The binder covered a broad face of a bacterial surface-adhesin protein E-like domain, made up of neighbouring strands and the loops at their ends. Aromatic and aliphatic side chains lay across this face among polar and charged ones. Every structure and every statement about binding here came from computational prediction, not from measurement.

The target sequence was: MNKLITVILGLLLSSACYASGNWVKIMENEDAVLFLDKDSITQTQVEHVKRAELIFNNKKNAYSTVTVYEINCKSKQDHRVKISDYEKADAQGKLLGSQVINEPLEPADQRAVDLICH

The starting binder, a nanobody of 125 residues, was: QVQLVESGGGSVQAGGSLRLSCVASGDTSSIRTMGWFRQAPGKEREGVAALPIIFGSTYYADSVKGRFTVSLDNAKNTVYLQMNSLKPEDTALYYCAAPLSMNMFDIFLGRPNYWGQGTQVTVSA

Here is the predicted structure of the unmutated complex.
């Protein structure tokens, strides 16, 4: 199977997993809203470290950003590990760009700790 | 790698105006938003203004709405902050910021990917 059917090498294969879920509003103003996808919360291979996805929706232009966070639930620190921008709200439409991020841990927002770590 | 260099800071009296500039260089194609945050001594970083590049919409902290204007000269990779009706509470070190996403909360929550050395703005009563 050389695999003209099964070789889906694009990094776009998983966007459907995020289309609808158990999303909790974290923050909102007149311009944008930020959700936590509760179904995205997973335990990583590192003790105390969980991964979660946050969805940013812009109200003016109806674009979105999905950010993958890793949070250390013991130290209460997090960092971003991946960012993906989408043409439409709710991670819909074309993927406009995606970047893997390597940044240091910083103090996490306490509400995010409460929602992700429990 | 992205470098950001701010300029245009200085001292003014309350009610005055300043225009800050920030030139981006290096791998600028990875930048998705440009904007500004500030930090006064002993205070938390505060996002000031954001401009997601593709759509060109502008976003401001409530404390500066109607007084500050962010703009972009894409051909020069330069973002500007026009600051009018300055108040003593605007005194801070102002940083140009470049998040790698169109999520403008990355500026307003003080978590951009790249930022410069800052330029001092001092507003006297």
């Amino acid at each position: 199977m050389n695999k003209l059917i099964t070789v889906i090498l694009g990094l776009l294969l998983s966007s459907a997993c995020y289309a609808s879920g158990n999303w909790v509003k974290i923050m909102e103003n007149e311009d944008a809203v930020l959700f936590l996808d509760k179904d995205s919360i997973t335990q990583t291979q590192v003790e105390h470290v969980k991964r979660a996805e946050l969805i940013f929706n812009n109200k003016k232009n109806a674009y979105s950003t999905v950010t993958v966070y890793e949070i250390n639930c013991k130290s209460k620190q997090d960092h971003r590990v991946k960012i993906s921008d989408y043409e439409k709200a709710d991670a819909q439409g074309k993927l406009l760009g995606s970047q893997v991020i390597n940044e240091p841990l910083e103090p996490a927002d306490q509400r995010a700790v409460d929602l992700i770590c429990h | 790698q992205v470098q950001l260099v701010e300029s245009g800071g200085g001292s003014v009296q309350a009610g005055g105006s300043l225009r800050l500039s920030c030139v981006a260089s290096g791998d600028t194609s990875s930048i998705r938003t440009m904007g500004w945050f500030r930090q006064a001594p002993g205070k938390e970083r505060e996002g000031v203004a954001a401009l997601p590049i593709i759509f060109g919409s502008t976003y401001y902290a409530d404390s500066v709405k109607g007084r500050f204007t962010v703009s972009l000269d894409n051909a020069k990779n330069t973002v500007y902050l026009q600051m009018n009706s300055l108040k003593p509470e605007d005194t801070a070190l102002y940083y140009c910021a470049a998040p790698l996403s169109m999520n403008m909360f990355d500026i307003f929550l003080g978590r951009p990917n790249y930022w410069g050395q800052g330029t001092q703005v001092t507003v006297s009563a």

Residues are numbered sequentially along each chain, without an antibody numbering scheme. At the start, the binder's CDR3 loop lay across the strands from target Met27 to Arg80 and Gln99. CDR2 met the stretch from target Asn58 to Tyr63, and CDR1 reached Asp85 and Gln99. Each variant was made from the running best and compared with it.

The first variant changed asparagine 113 to glutamine in CDR3, where the asparagine only grazed target Arg80, Ile83, Ile101 and Glu103. Predicted affinity fell sharply, and the starting design remained the running best. No reliable binding pose emerged. Such faint original contacts did not explain why one extra methylene group should cost so much.

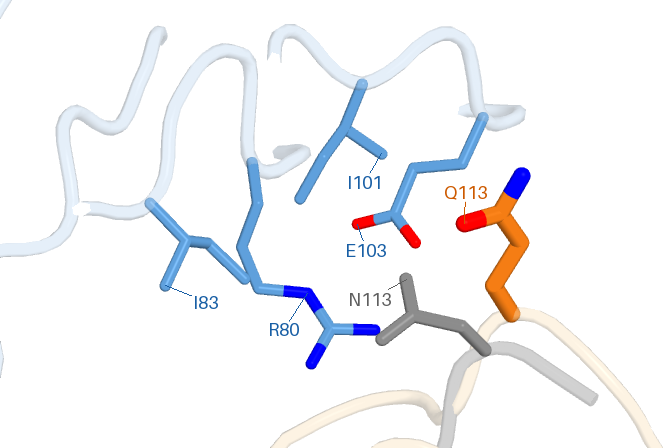
Asparagine 113 to glutamine, overlaid on the earlier pose near target Arg80, Ile83, Ile101 and Glu103, with the old side chain gray, the new one orange and target residues blue. Only one of the repeated predictions is pictured each time, with dashes for its possible hydrogen bonds; the text goes by what most predictions agree on, which may be fewer bonds.

Next came two CDR3 replacements, serine 101 to alanine and leucine 109 to phenylalanine. The serine rested against target Ile83 and the leucine against Met27. The pair was predicted to be severely damaging and was dropped. The binder could not be placed with confidence. Either the lost hydroxyl or the bulkier ring might have been responsible.

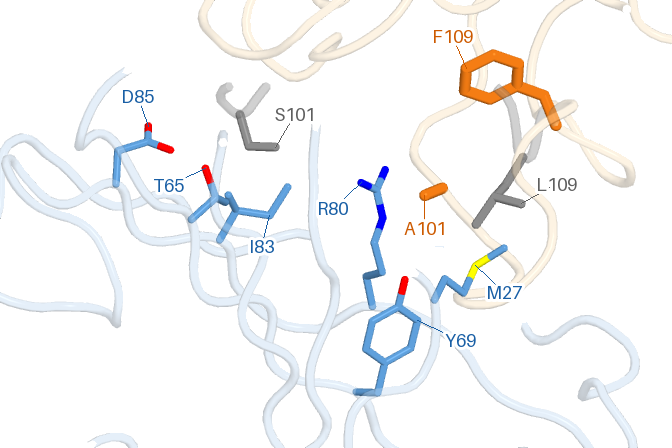
Serine 101 to alanine and leucine 109 to phenylalanine, with target Met27, Arg80, Ile83 and Asp85.

Methionine 102 to tyrosine altered a CDR3 residue that packed against target Tyr63, Asp85 and Leu96 and made backbone hydrogen bonds to Tyr63 and Asp85. The replacement was predicted to be tolerated, with no clear gain, so methionine stayed. Tyrosine kept those bonds and the packing on Tyr63 and Asp85, but lost Leu96. Elsewhere, gains such as a hydrogen bond from binder Asn113 to target Glu103 came with losses such as the backbone bond from binder Asn103 to target Thr65. Main-chain bonds can survive a change of side chain, which probably explains the tolerance.

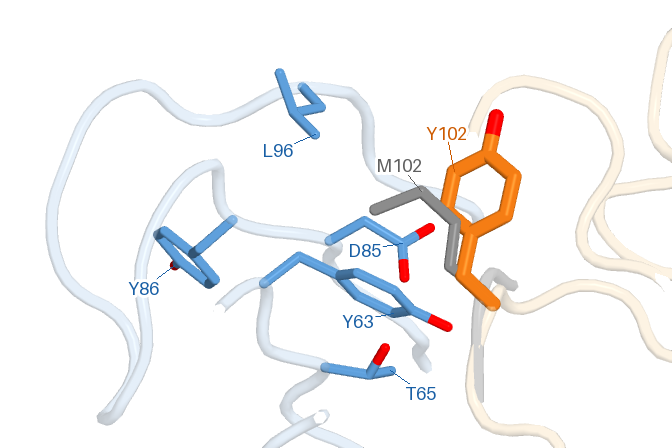
Methionine 102 to tyrosine, with target Tyr63, Asp85 and Leu96.

Arginine 32 to tyrosine in CDR1 was combined with proline 52 to leucine in CDR2. The arginine formed a salt bridge with target Asp85, and the proline lay against Tyr63. This variant was far inferior by the score and was set aside. It yielded no trustworthy pose. Removing a charge pair and freeing a backbone that proline had restrained were both plausible causes.

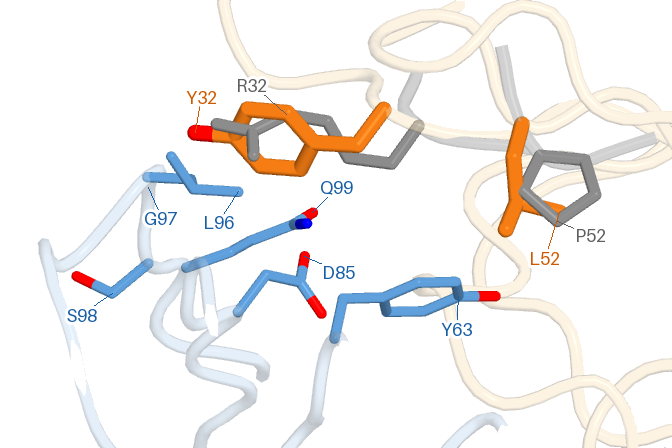
Arginine 32 to tyrosine and proline 52 to leucine, with target Tyr63, Asp85, Leu96 and Gln99.

Another variant paired arginine 32 to histidine with tyrosine 59 to asparagine. The arginine was the partner of target Asp85, while the CDR2 tyrosine packed against Asp31 and Lys60 and hydrogen-bonded to Asn58. Predicted affinity fell steeply, and neither replacement was kept. The complex had no dependable arrangement. Histidine is shorter than arginine and mostly neutral, and asparagine lacks tyrosine's broad ring, so either could have weakened the interface.

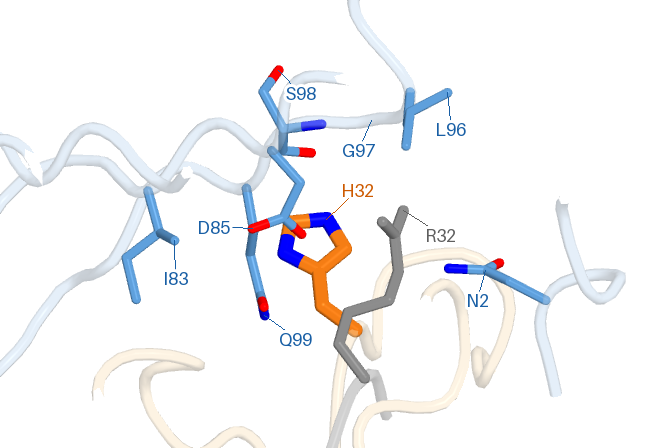
Arginine 32 to histidine, with target Asp85, Leu96, Gly97 and Gln99.

Methionine 104 to threonine and asparagine 113 to histidine were then made together in CDR3. The methionine lay against target Asp31, Ala32 and Phe56, whereas the asparagine only brushed the region around Glu103. Predicted affinity rose greatly, and this variant became the running best. Thr104 made just slight contact with target Phe56 and Tyr63, but His113 both packed against Glu103 and hydrogen-bonded to it. Binder Phe55 also reached target Leu96, while binder Asp62 came near the like charge of target Glu30. An imidazole ring is a good partner for a carboxylate, and the smaller threonine may have let the loop settle, but the credit could not be divided.

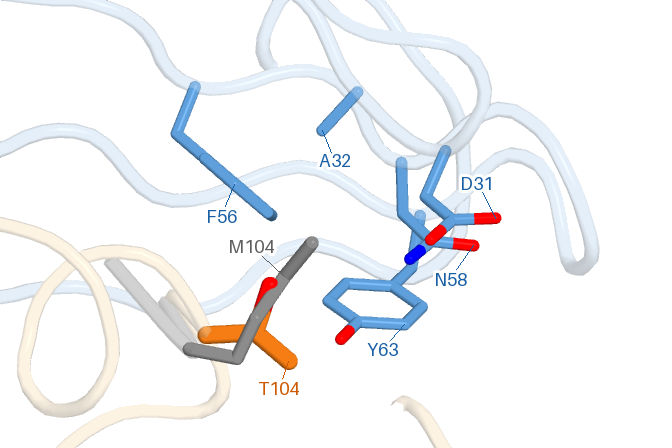
Methionine 104 to threonine, with target Asp31, Ala32, Phe56 and Tyr63.

In CDR2, phenylalanine 55 to tyrosine added a hydroxyl to a ring that touched target Asn61, Tyr63 and Leu96. The variant was superior by the score and took over as the running best. Tyrosine still packed against Asn61 and Tyr63, though no longer against Leu96. A more polar ring may have suited this partly polar site, but no new bond from the hydroxyl accounted for the gain.

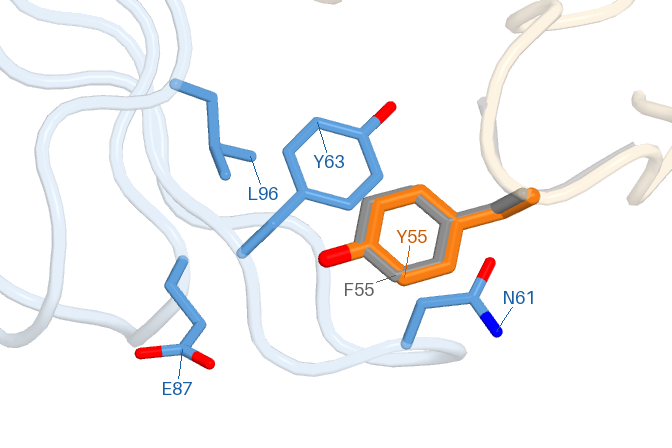
Phenylalanine 55 to tyrosine, with target Asn61, Tyr63, Glu87 and Leu96.

Tyrosine 55 to glutamine was tried with tyrosine 59 to glycine. The first ring lay on target Asn61 and Tyr63. The second packed against Asp31 and Lys60 and by now hydrogen-bonded to both Asn58 and Asn61. These replacements were predicted to be highly damaging, and both tyrosines stayed. Gln55 bonded to the backbone of target Glu87 and touched Leu96, while Gly59 had no lasting contact. Binder Ser57 gained a backbone bond to target Asn61, but the new bonds apparently could not make up for the lost aromatic surface.

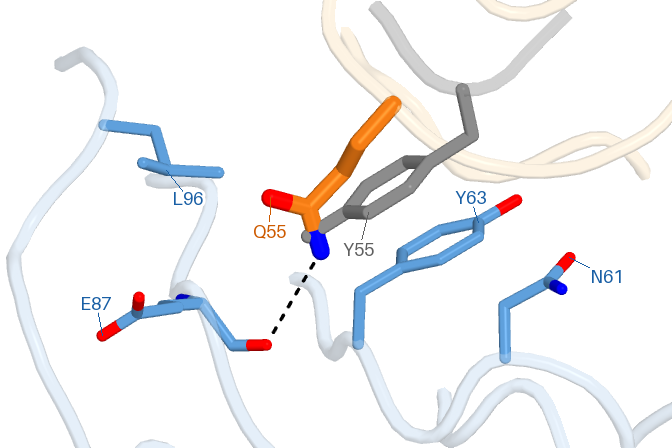
Tyrosine 55 to glutamine, with target Asn61, Tyr63, Glu87 and Leu96.

Back in CDR3, aspartate 106 to glutamate accompanied leucine 109 to asparagine. The aspartate formed a salt bridge with target Arg80, and the leucine touched Met27. The combination was predicted to be advantageous and became the running best. Binder Glu106 kept the salt bridge and Asn109 still lay against Met27, so the contacts offered no clear explanation. The longer acid may have reached Arg80 more comfortably, or a polar residue may have suited position 109.

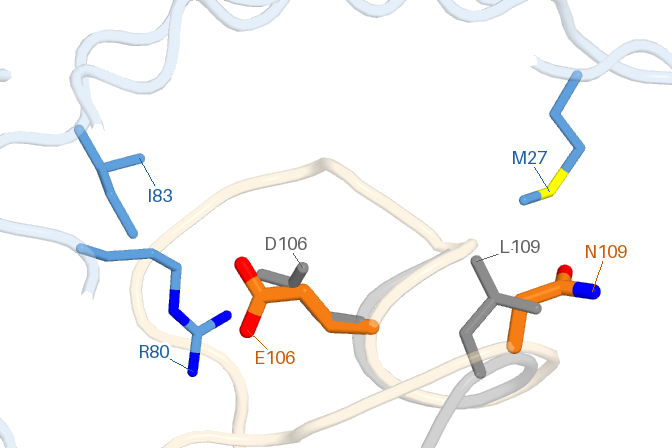
Aspartate 106 to glutamate and leucine 109 to asparagine, with target Met27, Arg80 and Ile83.

The following variant carried serine 30 to arginine in CDR1 and phenylalanine 105 to leucine in CDR3. The serine made a backbone hydrogen bond to target Gln99, and the phenylalanine nestled among Met27, Asn29, Ala32, Leu34 and Phe56. It was much inferior by the score and was discarded. No convincing pose was found. Leucine may have underfilled that largely hydrophobic patch, although the long, charged arginine could also have disturbed binding.

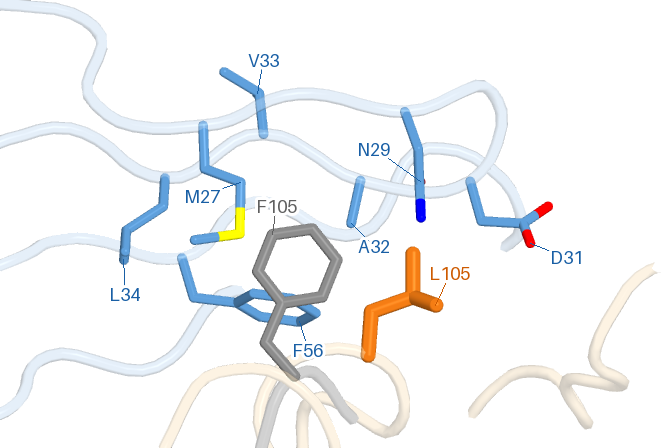
Phenylalanine 105 to leucine, overlaid on the earlier pose among target Met27, Asn29, Ala32, Leu34 and Phe56.

Serine 30 to alanine and asparagine 109 to lysine changed the residues that met target Gln99 and Met27, respectively. Predicted affinity fell, and the running best stood. Ala30 preserved the backbone bond and Lys109 still touched Met27, leaving the decline unexplained by the contacts. A positive charge near the nonpolar methionine, or the loss of the serine hydroxyl, might have contributed.

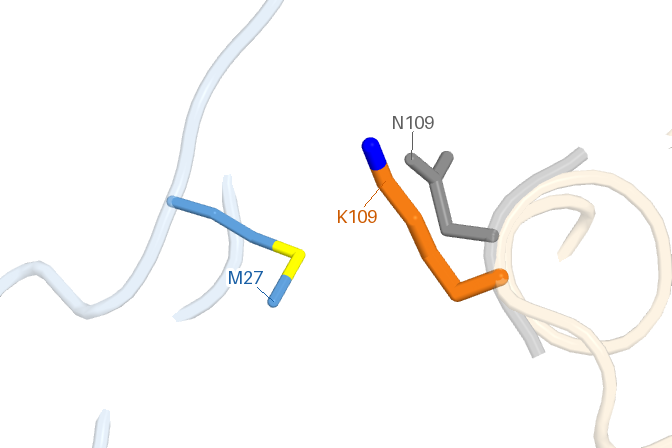
Asparagine 109 to lysine, with target Met27.

Tyrosine 59 to leucine was tested alone, at the position that packed against target Asp31 and Lys60 and bonded to Asn58 and Asn61. It was predicted to be very damaging and was not adopted. Leucine made no persistent contact, and the binder shifted. Hydrogen bonds from binder Ser30, Ser57 and Thr58 disappeared, while new contacts formed with target Tyr69, Gly97 and Gln99. This suggested that the tyrosine's ring and hydroxyl helped hold the whole binder in place, which hydrophobic bulk alone could not do.

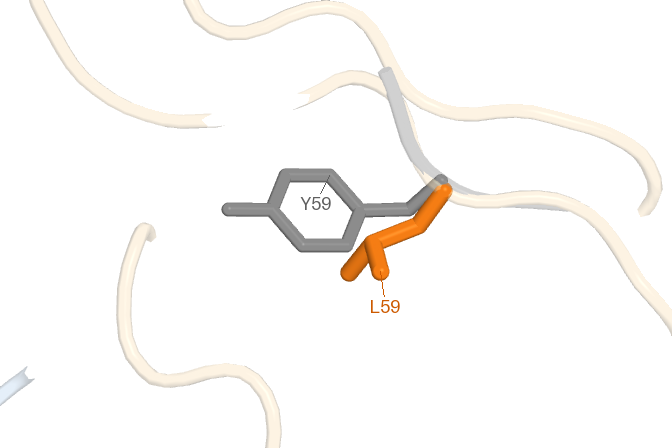
Tyrosine 59 to leucine, with the old binder overlaid on the new pose and no target residue near enough to be drawn.

Serine 30 to threonine added a methyl group to the residue whose backbone bonded to target Gln99. Predicted affinity was essentially unchanged, and serine was retained. Threonine made the same bond, as alanine had, suggesting that this contact accepted various small side chains.

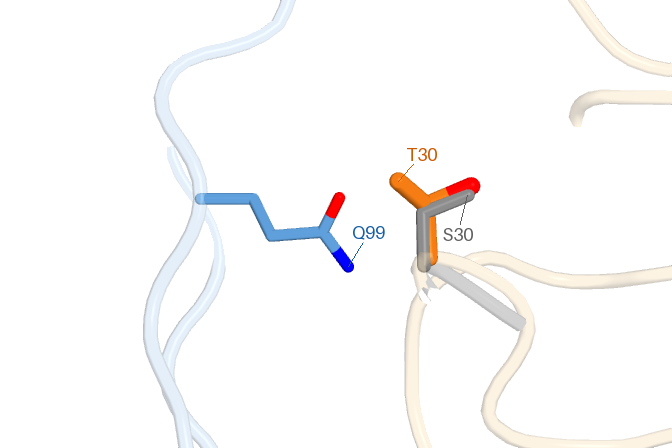
Serine 30 to threonine, with target Gln99.

Tyrosine 55 to valine put a short, branched side chain in place of the ring on target Asn61 and Tyr63. Predicted affinity fell a long way, so tyrosine remained. Valine touched only Tyr63, and the bonds from binder Tyr59 to target Asn61 and from binder Ser30 to target Gln99 were lost. New packing by binder Arg32 and Phe105 evidently did not compensate. An aromatic ring seemed necessary to span the site and support neighbouring contacts.

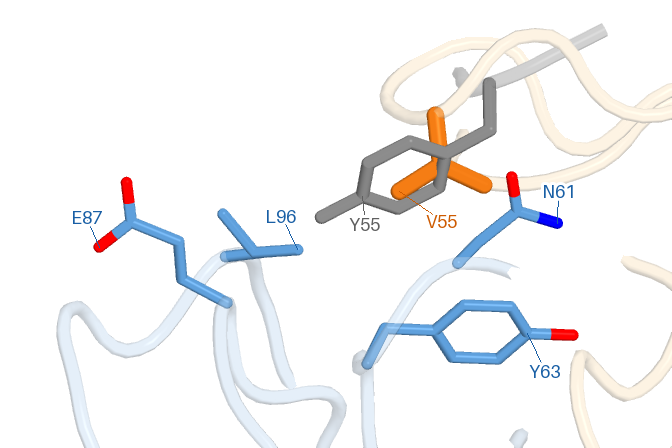
Tyrosine 55 to valine, with target Asn61, Tyr63, Glu87 and Leu96.

Tyrosine 59 to aspartate was joined with glutamate 106 to lysine. The tyrosine engaged target Asp31, Asn58, Lys60 and Asn61, and the glutamate paired with Arg80. By the score the variant was far inferior, and it was rejected. Its position on the target was uncertain. Both replacements risked repulsion, with an acid near target Asp31 and a base facing Arg80, and the ring at position 59 was gone as well.

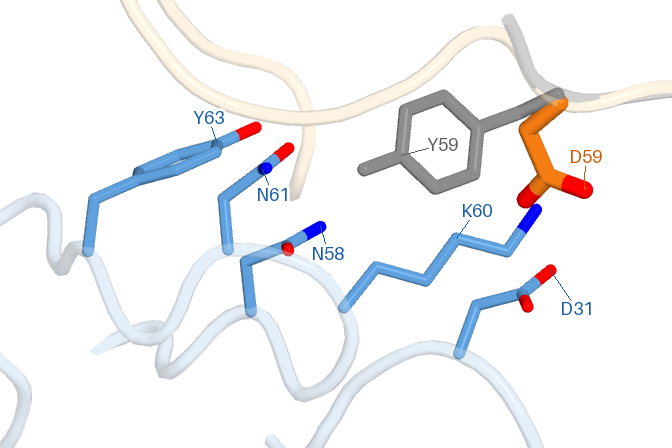
Tyrosine 59 to aspartate, overlaid on the earlier pose near target Asp31, Asn58, Lys60 and Asn61.

Serine 101 to leucine enlarged the CDR3 residue resting against target Ile83. The replacement was predicted to be strongly damaging, and serine stayed. No credible pose resulted. Leucine might seem a natural partner for isoleucine, but the space was possibly too tight or the loop needed the hydroxyl. The earlier variant containing alanine here had lacked that hydroxyl too.

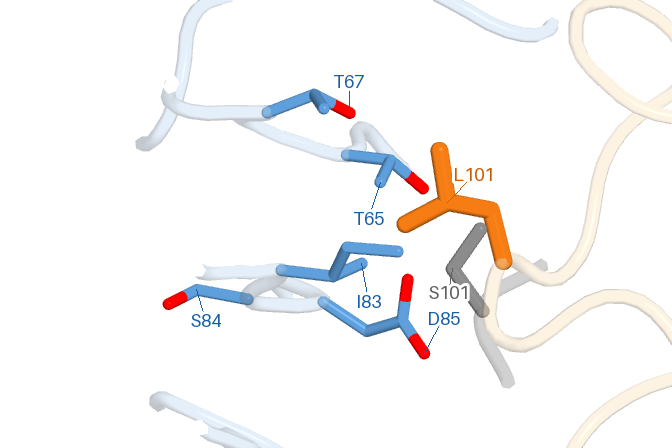
Serine 101 to leucine, overlaid on the earlier pose near target Thr65, Thr67, Ile83 and Asp85.

The best design overall carried phenylalanine 55 to tyrosine, methionine 104 to threonine, aspartate 106 to glutamate, leucine 109 to asparagine and asparagine 113 to histidine. Its predicted affinity was far above that of the start, and its interface was modelled with confidence.

Its sequence was: QVQLVESGGGSVQAGGSLRLSCVASGDTSSIRTMGWFRQAPGKEREGVAALPIIYGSTYYADSVKGRFTVSLDNAKNTVYLQMNSLKPEDTALYYCAAPLSMNTFEIFNGRPHYWGQGTQVTVSA

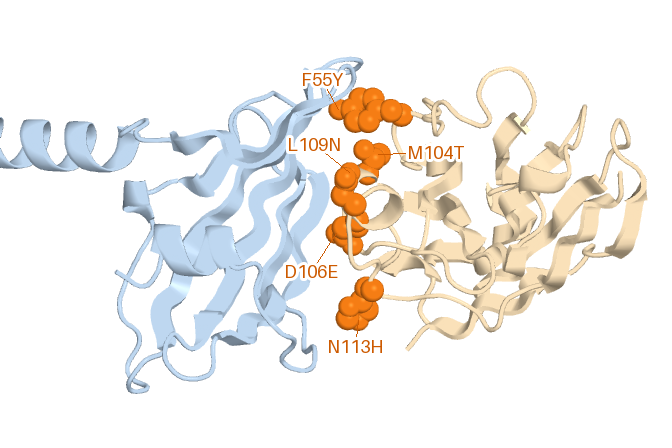
The final complex, with the target pale blue, the binder pale orange and the side chains that differ from the start shown as orange spheres.

On this target, the predictions favored aromatic residues in CDR2, with binder Tyr55 against target Asn61 and Tyr63, and binder Tyr59 among target Asp31, Asn58, Lys60 and Asn61. In CDR3, the favored designs kept Phe105 in the patch formed by target Met27, Ala32, Leu34 and Phe56, and a small serine at 101 beside target Ile83. They matched the target's charges with an acid at binder 106 facing Arg80, and with binder Arg111 facing target Asp78 and Glu106. His113 against target Glu103 was favored together with Thr104, and Asn109 together with binder Glu106. Positions that bonded through the backbone allowed some freedom, with serine or threonine at 30 and methionine or tyrosine at 102.

The predictions disfavored non-aromatic residues at 55 and 59, leucine at 101 and glutamine at 113. Replacing binder Arg32 or Pro52, shrinking Phe105, placing arginine at 30, putting phenylalanine or lysine at 109 and reversing the charge at 106 also warranted caution, although each was tested only alongside another replacement.